# Antibody variants against the putative tautomerase YusQ

Target, putative tautomerase YusQ (residues unprefixed): MPFVRISLRKGKSPDYLMALADNIQRALVETFDVPENDRFQTIHQHDENELIFDRSYLAGPRSDDFVYISITIGRPRTGEMKAALYRRLADLLAQSPGLRPEDVMIVISTSAPEDWSFGDGIAQMTDPDWRLRVAGGRQ

Starting antibody Fv (heavy chain H:, light chain L:, each numbered sequentially): VH: EVTLKESGPALVKPTQTLTLTCTFSGFSVDEMEVVAGWIRQPPGKALEWLANINEFDNKHYNPSLKNRLTISKDTSKNQVVLTMTNMDPVDTATYYCARIGEARRHVWGQGTMVTVSS VL: DIQMTQSPSSLSASVGDRVTITCLASEDVGYYLAWYQQKPGKAPKLLIYAASTLRSGVPSRFSGSGSGTDYTLTISSLQPEDFATYYCQQSRNNLYTFGGGTKVEIK

Co-folded model of the target and the binder:
């Protein structure tokens, strides 16, 4: 289950933001073995002074359309899968909403099963009885 | 390498409850990002989705059959179970289980034919 | 509930022909669109997912296109092994709907 944080400057239309979010999810489904309906995303829109980035570090020149995409994954992916994600996402975002590849920065963080609570104050991935604890409240 | 196998009765009488099991090999039904589904196909007719269940027991049912269907996991046997109540001759079909929702590990069982007749 | 209208219901074509099958959704399904191939007596096989992404191992003569409500499966040069029934399937919001199927017969 990936959780995605998308950071960009304010001023984009709702259609732009949805195209951005949808295409990030699509790339994950295509390259990361993510089930098509497993989707958690936040969009963080920043004032000019709230998103500070280098215009040329290892890529660029970056424009004011710069987007930072932080992806936390619940299980490891290979270097090949990550490379495929980077290429596919650049291609999708260039088509819609029209982002240049040099404006798209991606960082992936891999987490362990104990790093997640999906709700109810339970670490579902490390508690073999989590269904009983939830079901016991109703059944 | 992942395989699924359906099992259950080949013949059911009208009004009876059908119980089908899908046994998973090559991975656990409790693994992260596993989505399982049941699909049926009457002879010579189109595929019809019945239900799905994910690794967190989130369940979804075909709205036209919702009152007749229950999907569940038996994690001790590495199985997904479908129950369908009040069977009728129109429910005669091949029943498939599948791992769905993603492409690389997408796989169907070979199917099991269920005939509903008196 | 999203309805999937698939056309044609059957077609006949010669080896080498370009074959086009269409699928119309009753509402926007985005990239939540898949195509399956089913041969007689066999379980369906996934060909295309995310509307246009070819599953690994599927021949490049198969392609998917479309967005919104209108989707197309194309076989660029029909081969004898492509005799089958093809289904589209939407999966938006964990509710699944198949099209009625298209039977492709080789002349």
């Amino acid at each position: 289950m990936p959780f995605v944080r998308i950071s960009l400057r304010k001023g984009k239309s709702p259609d732009y933001l949805m195209a951005l979010a949808d295409n990030i999810q699509r790339a994950l489904v295509e390259t990361f073995d993510v089930p098509e309906n497993d989707r958690f995303q936040t969009i963080h829109q920043h004032d000019e002074n709230e998103l500070i980035f280098d215009r040329s570090y290892l890529a660029g020149p970056r424009s004011d359309d710069f987007v930072y995409i932080s992806i936390t994954i619940g299980r490891p992916r290979t270097g090949e899968m990550k490379a495929a994600l980077y290429r596919r996402l650049a291609d999708l975002l260039a088509q819609s909403p029209g982002l240049r590849p040099e404006d798209v920065m991606i960082v992936i963080s891999t987490s362990a099963p104990e790093d997640w609570s999906f709700g109810d104050g339970i670490a579902q991935m490390t508690d073999p009885d989590w269904r009983l604890r939830v079901a016991g409240g109703r059944q | 390498e992942v395989t699924l196998k359906e099992s259950g009765p080949a013949l059911v009488k009208p009004t009876q409850t059908l119980t089908l099991t899908c046994t998973f090999s090559g991975f656990s039904v409790d693994e992260m990002e596993v989505v399982a589904g049941w699909i049926r196909q009457p002879p010579g007719k189109a595929l019809e989705w019945l239900a799905n269940i994910n690794e967190f027991d989130n369940k979804h049912y075909n709205p036209s059959l919702k009152n007749r269907l229950t999907i569940s996991k038996d994690t001790s046997k590495n199985q997904v179970v479908l129950t369908m109540t009040n069977m009728d001759p129109v429910d005669t079909a091949t029943y498939y289980c599948a791992r769905i929702g993603e492409a690389r590990r997408h796989v169907w069982g070979q199917g099991t034919m269920v005939t509903v007749s008196s | 509930d999203i309805q999937m209208t698939q056309s044609p219901s059957s077609l006949s074509a010669s080896v080498g022909d370009r074959v086009t099958i269409t699928c119309l959704a009753s509402e926007d399904v985005g990239y939540y669109l898949a195509w399956y191939q089913q041969k007689p007596g066999k379980a369906p096989k996934l060909l295309i997912y995310a509307a246009s992404t070819l599953r690994s191992g599927v021949p490049s003569r198969f392609s998917g296109s479309g967005s919104g409500t209108d989707y197309t499966l194309t076989i660029s040069s029909l081969q004898p092994e492509d005799f089958a029934t093809y289904y589209c399937q939407q999966s938006r919001n964990n509710l699944y709907t198949f099209g009625g199927g298209t039977k492709v017969e080789i002349k």

All structures and binding changes here are computed predictions, not measurements.

## H:G101L and L:Y96F

Are H:G101L and L:Y96F predicted to weaken binding?

Result: Yes, greatly. In the starting design, H:Gly101 makes a backbone-to-backbone hydrogen bond with target Glu36, and L:Tyr96 bonds to the same residue. Phenylalanine lacks tyrosine's hydroxyl, which may matter, but the variant cannot be placed reliably on the target and neither mutation is tested alone.

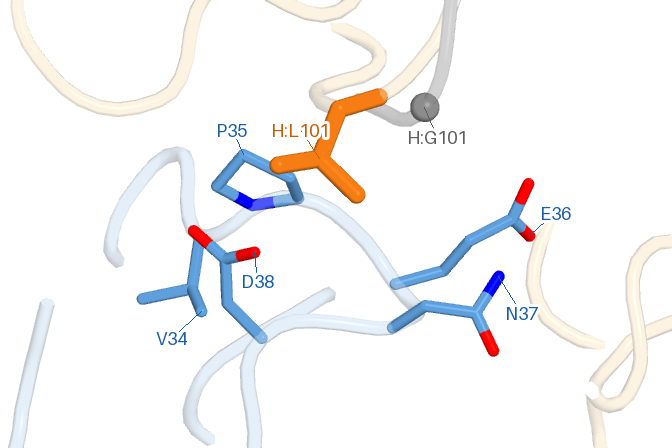
H:G101L overlaid on the earlier pose near Pro35 and Glu36, with the old side chain gray, the new one orange and target residues blue. Here and below, any dashes link polar atoms that lie close in one sampled model; the text follows the consensus of the predictions, so the two can differ.

## L:Y32R

What is the expected affinity change for L:Y32R?

Result: A large decrease. L:Tyr32 rests against Glu36. Arginine could in principle pair with that acid, but no dependable binding arrangement emerges, suggesting that the flat ring is more useful here than a positive charge.

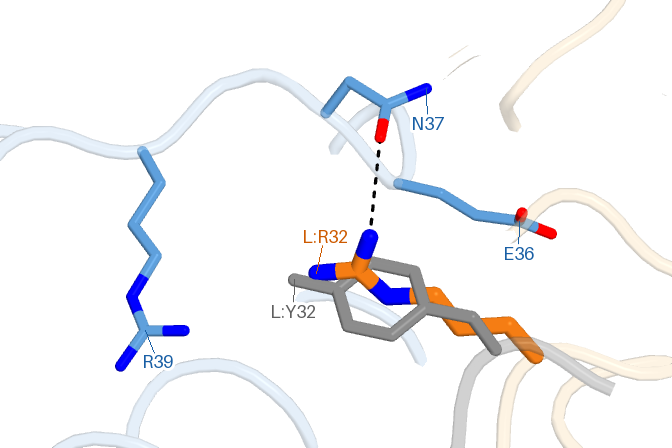
L:Y32R beside Glu36, Asn37 and Arg39.

## H:E33Y

Does H:E33Y make the modelled antibody stickier?

Result: No, much less sticky. H:Glu33 forms salt bridges with Arg75 and Arg77, hydrogen-bonds to the Met1 backbone and touches Pro35. Tyrosine's placement is uncertain, but a neutral ring cannot keep those salt bridges, a likely cause of the loss.

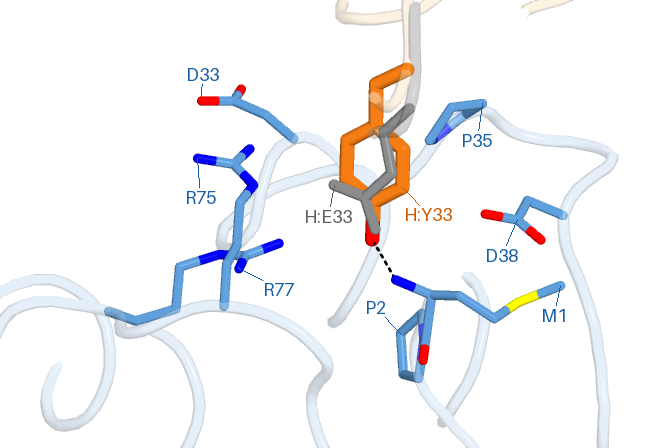
H:E33Y among Met1, Pro35, Arg75 and Arg77.

## H:R104S, L:T53L and L:N93P

Is predicted binding increased, decreased or unchanged by H:R104S, L:T53L and L:N93P?

Result: Sharply decreased. Beforehand, H:Arg104 forms a salt bridge with Asp33, L:Thr53 hydrogen-bonds to Glu30, and the L:Asn93 backbone bonds to Asn37. Serine removes the charge, leucine removes the hydroxyl and proline constrains the backbone. Any could contribute, and the variant yields no trustworthy structure to separate them.

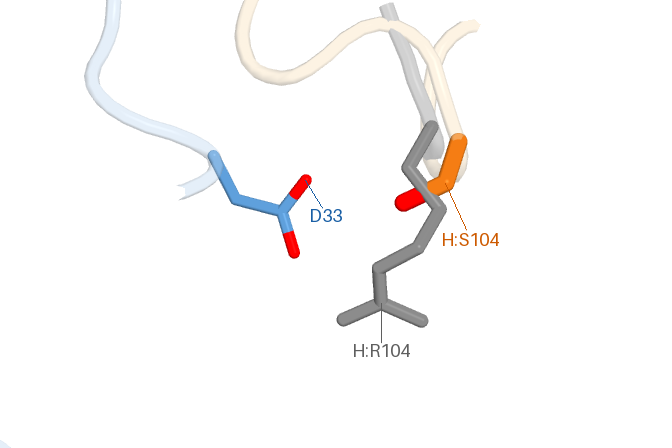
H:R104S overlaid on the earlier pose beside target Asp33.

## H:E102N and L:A50V

Is the variant with H:E102N and L:A50V worth synthesizing for tighter binding?

Result: Likely yes, as predicted binding improves. H:Glu102 sits near the similarly charged target Asp33, whereas neutral asparagine contacts that acid, presumably without the repulsion. L:Val50 keeps alanine's backbone bond to Arg26 and contact with Glu30, and also reaches hydrophobic Val29.

Together these changes seem to outweigh losses elsewhere, including the salt bridge from H:Arg104 to Asp33. Both mutations carry forward into the best design so far.

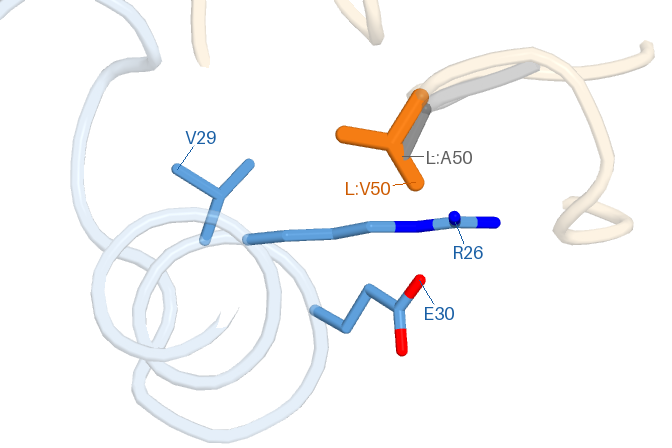
L:A50V beside Arg26, Val29 and Glu30.

## H:E33D, H:G101M and L:V50W

Are H:E33D, H:G101M and L:V50W expected to weaken binding?

Result: No, they are predicted to strengthen it. H:Asp33 keeps both arginine salt bridges but loses the bond to Met1. H:Met101, in CDR-H3, retains the backbone bond to Glu36 and lays a nonpolar side chain against Pro35. L:Trp50, in CDR-L2, trades valine's contacts for a place against Gln25 and Arg26 on a target helix. L:Tyr32 also gains a hydrogen bond to Arg39.

The larger side chains may fill the interface better, though no single mutation can be credited. This becomes the best design so far.

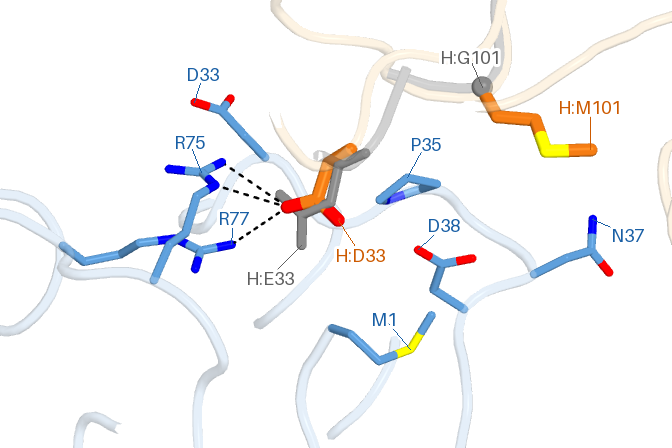
H:E33D and H:G101M near Met1, Pro35, Arg75 and Arg77.

## H:D33E, H:N102G and L:W50A

What affinity change is expected from H:D33E, H:N102G and L:W50A?

Result: A large decrease. H:Glu33 regains the Met1 bond, but H:Gly102 gives up asparagine's hydrogen bond to the target Asp33 backbone and only grazes the surface. L:Ala50 bonds to Arg26 through its backbone and touches Glu30, yet lacks the ring that covers Gln25 and Arg26. H:Met101 also loses its bond to Glu36. The two shrunken side chains are plausible causes.

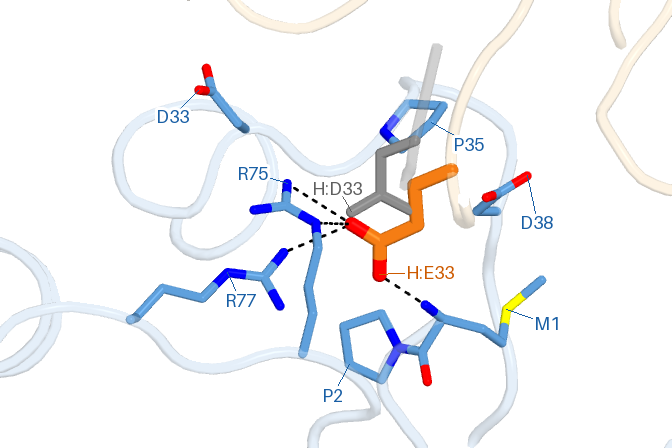
H:D33E near Met1, Pro35, Arg75 and Arg77.

## H:D33E

Does H:D33E alone make the antibody stickier in the prediction?

Result: Yes, stickier. Both acids pair with Arg75 and Arg77, touch Pro35 and sit near the negative Asp38. Glutamate, one methylene longer, also hydrogen-bonds to the Met1 backbone, and that reach probably explains the gain. Elsewhere, H:Arg104 gains contact with target Asp33.

The mutation joins the best design so far, and it points to H:N102G, L:W50A or both as the source of the preceding loss.

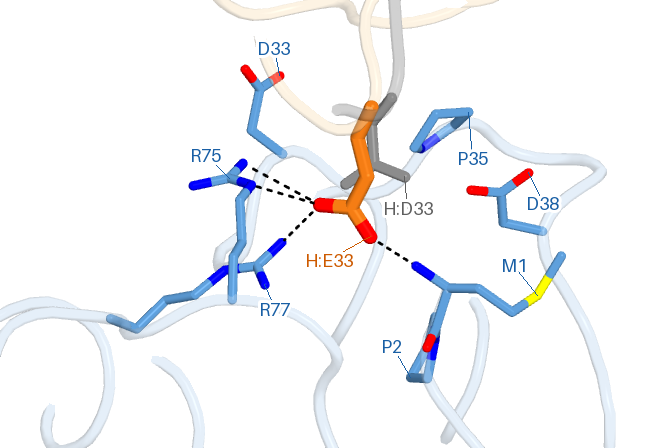
H:D33E with Met1, Asp38, Arg75 and Arg77.

## H:H106R and L:W50A

Do H:H106R and L:W50A leave computed binding increased, decreased or unchanged?

Result: Greatly decreased. H:His106 has no consistent contact with the target, while L:Trp50 now lies against Gln25, Arg26, Val29 and Glu36. Losing that broad ring is the likelier cause, although the variant's position is unresolved and the added arginine may contribute.

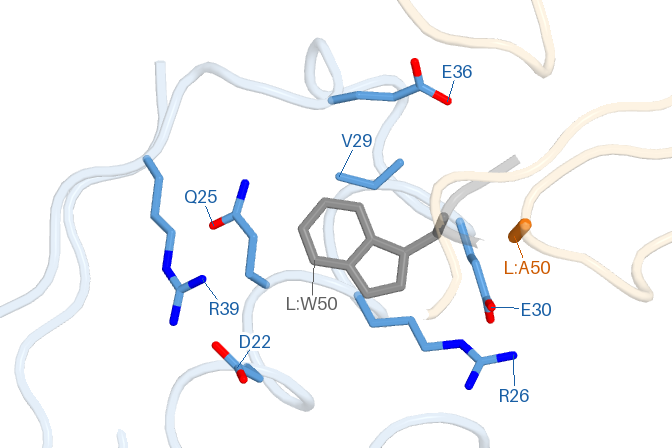
L:W50A near Gln25, Arg26, Val29 and Glu36.

## L:Y31F

Is L:Y31F worth making if the goal is tighter binding?

Result: No, it is predicted to bind far more weakly. Tyrosine and phenylalanine both touch Asp22 from CDR-L1, so the contacts do not explain the drop. The hydroxyl may simply suit this polar surface better than a bare ring does.

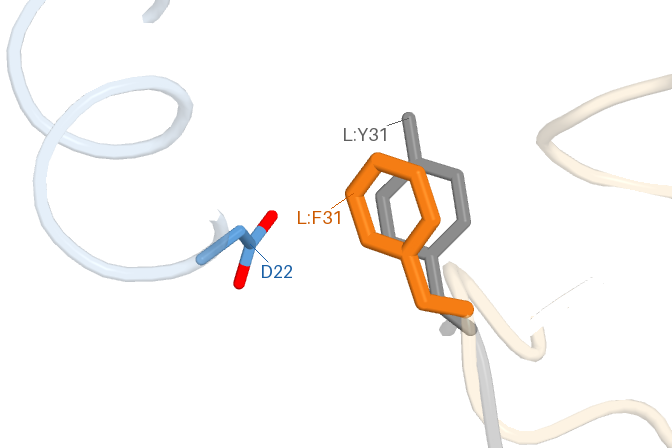
L:Y31F beside Asp22.

## L:W50A

Does L:W50A by itself weaken predicted binding?

Result: Yes, severely. Alanine's methyl group cannot span Gln25, Arg26, Val29 and Glu36 as tryptophan does, and the modelled antibody finds no convincing fit. Although the starting design docks with alanine here, the best design so far appears to depend on the large ring.

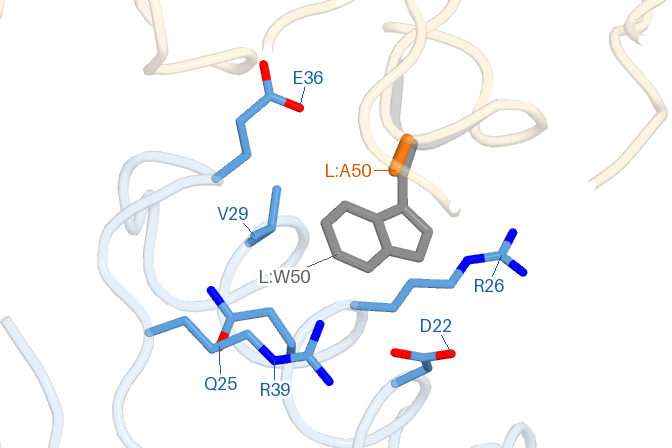
L:W50A overlaid on the earlier pose near Gln25, Arg26, Val29 and Glu36.

## H:E33D, H:N58Y and H:Y61F

What is the expected affinity change with H:E33D, H:N58Y and H:Y61F?

Result: A large decrease. Shortening H:Glu33 probably costs the Met1 bond again. In CDR-H2, H:Asn58 only brushes Trp130 and Arg131, and H:Tyr61 makes no lasting target contact. The new contacts cannot be assigned with confidence, but since H:Asp33 is tolerated in an earlier design, the CDR-H2 mutations may add to the loss.

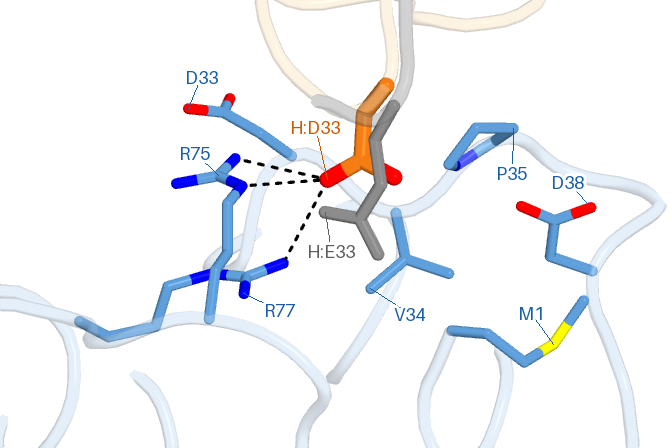
H:E33D among Met1, Pro35, Arg75 and Arg77.

## H:K59Q and L:N93Y

Are H:K59Q and L:N93Y predicted to make the antibody stickier?

Result: No, about equally sticky. H:Gln59 removes a positive charge near Arg131, but also most of lysine's contact with it. L:Tyr93 loses the backbone bond to Asn37 and only skims that residue. The effects may cancel, or each may be small. Neither mutation is kept.

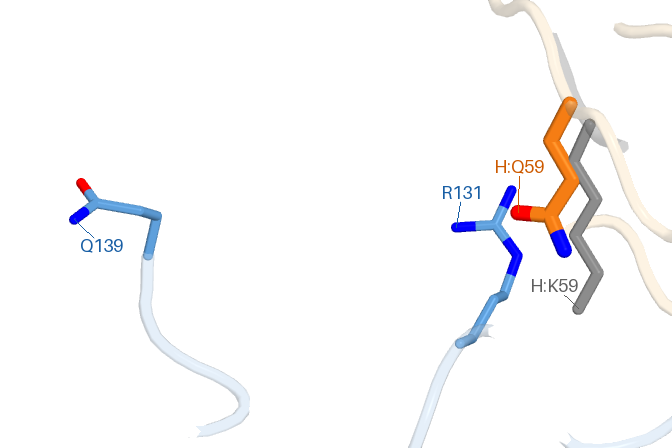
H:K59Q near Arg131 and Gln139.

## H:Y61L, L:N94Q and L:Y96K

Is modelled binding increased, decreased or unchanged with H:Y61L, L:N94Q and L:Y96K?

Result: Decreased. H:Leu61, like tyrosine, has no stable target contact, and L:Gln94 touches Asn37 as asparagine does. L:Lys96 turns a glancing contact with Asn37 into a hydrogen bond. However, the antibody shifts: H:Met101 leaves Pro35 and Asn37, and H:Arg104 leaves Asp33. New hydrogen bonds, including ones to Val29 and Glu36, apparently do not repay the lost packing, so these mutations are dropped.

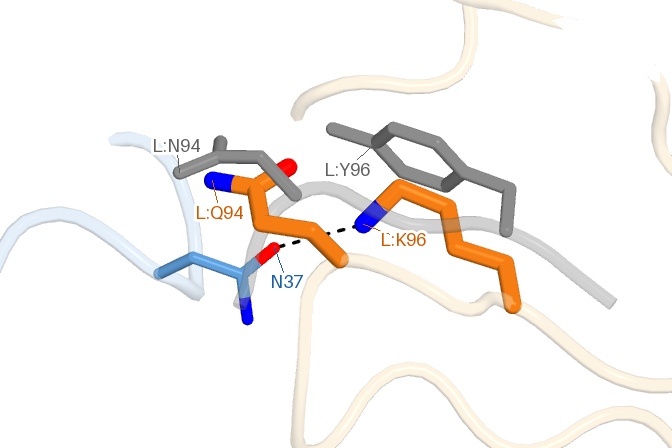
L:N94Q and L:Y96K beside Asn37.

## The design with H:G101M, H:E102N and L:A50W

The overall best design carries these three mutations: VH: EVTLKESGPALVKPTQTLTLTCTFSGFSVDEMEVVAGWIRQPPGKALEWLANINEFDNKHYNPSLKNRLTISKDTSKNQVVLTMTNMDPVDTATYYCARIMNARRHVWGQGTMVTVSS VL: DIQMTQSPSSLSASVGDRVTITCLASEDVGYYLAWYQQKPGKAPKLLIYWASTLRSGVPSRFSGSGSGTDYTLTISSLQPEDFATYYCQQSRNNLYTFGGGTKVEIK

Its predicted binding is far better than that of the starting design, though the modelled interface is only moderately certain.

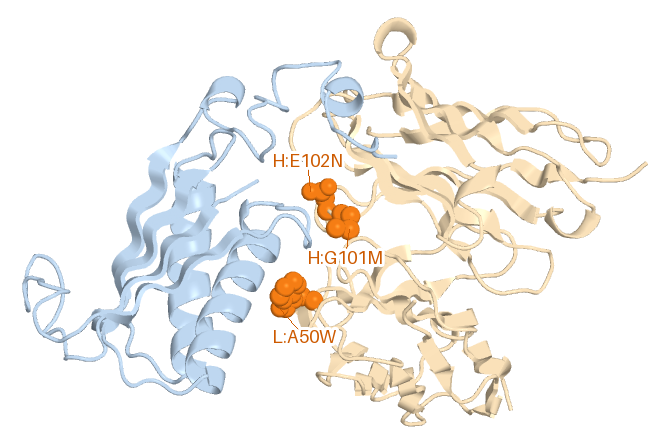
The final complex, with the target pale blue, the antibody pale orange and side chains that differ from the start as orange spheres.

## What does YusQ want from a binder?

The predictions favor an acid at H:33 to pair with Arg75 and Arg77, preferably glutamate, which also reaches the Met1 backbone. They favor tryptophan at L:50 against the helix bearing Gln25, Arg26 and Val29, and tyrosines at L:31 beside Asp22 and at L:32 beside Glu36, Asn37 and Arg39.

With evidence only from combined mutations, they also favor methionine at H:101 against Pro35 and a neutral, polar asparagine at H:102 beside target Asp33.

They argue against replacing the H:33 acid with an aromatic ring, trimming L:Trp50 to alanine, removing the L:Tyr31 hydroxyl or putting arginine at L:32. Extra hydrogen bonds also look like a poor trade when CDR-H3 loses its packing on the target loop from Asp33 to Asn37.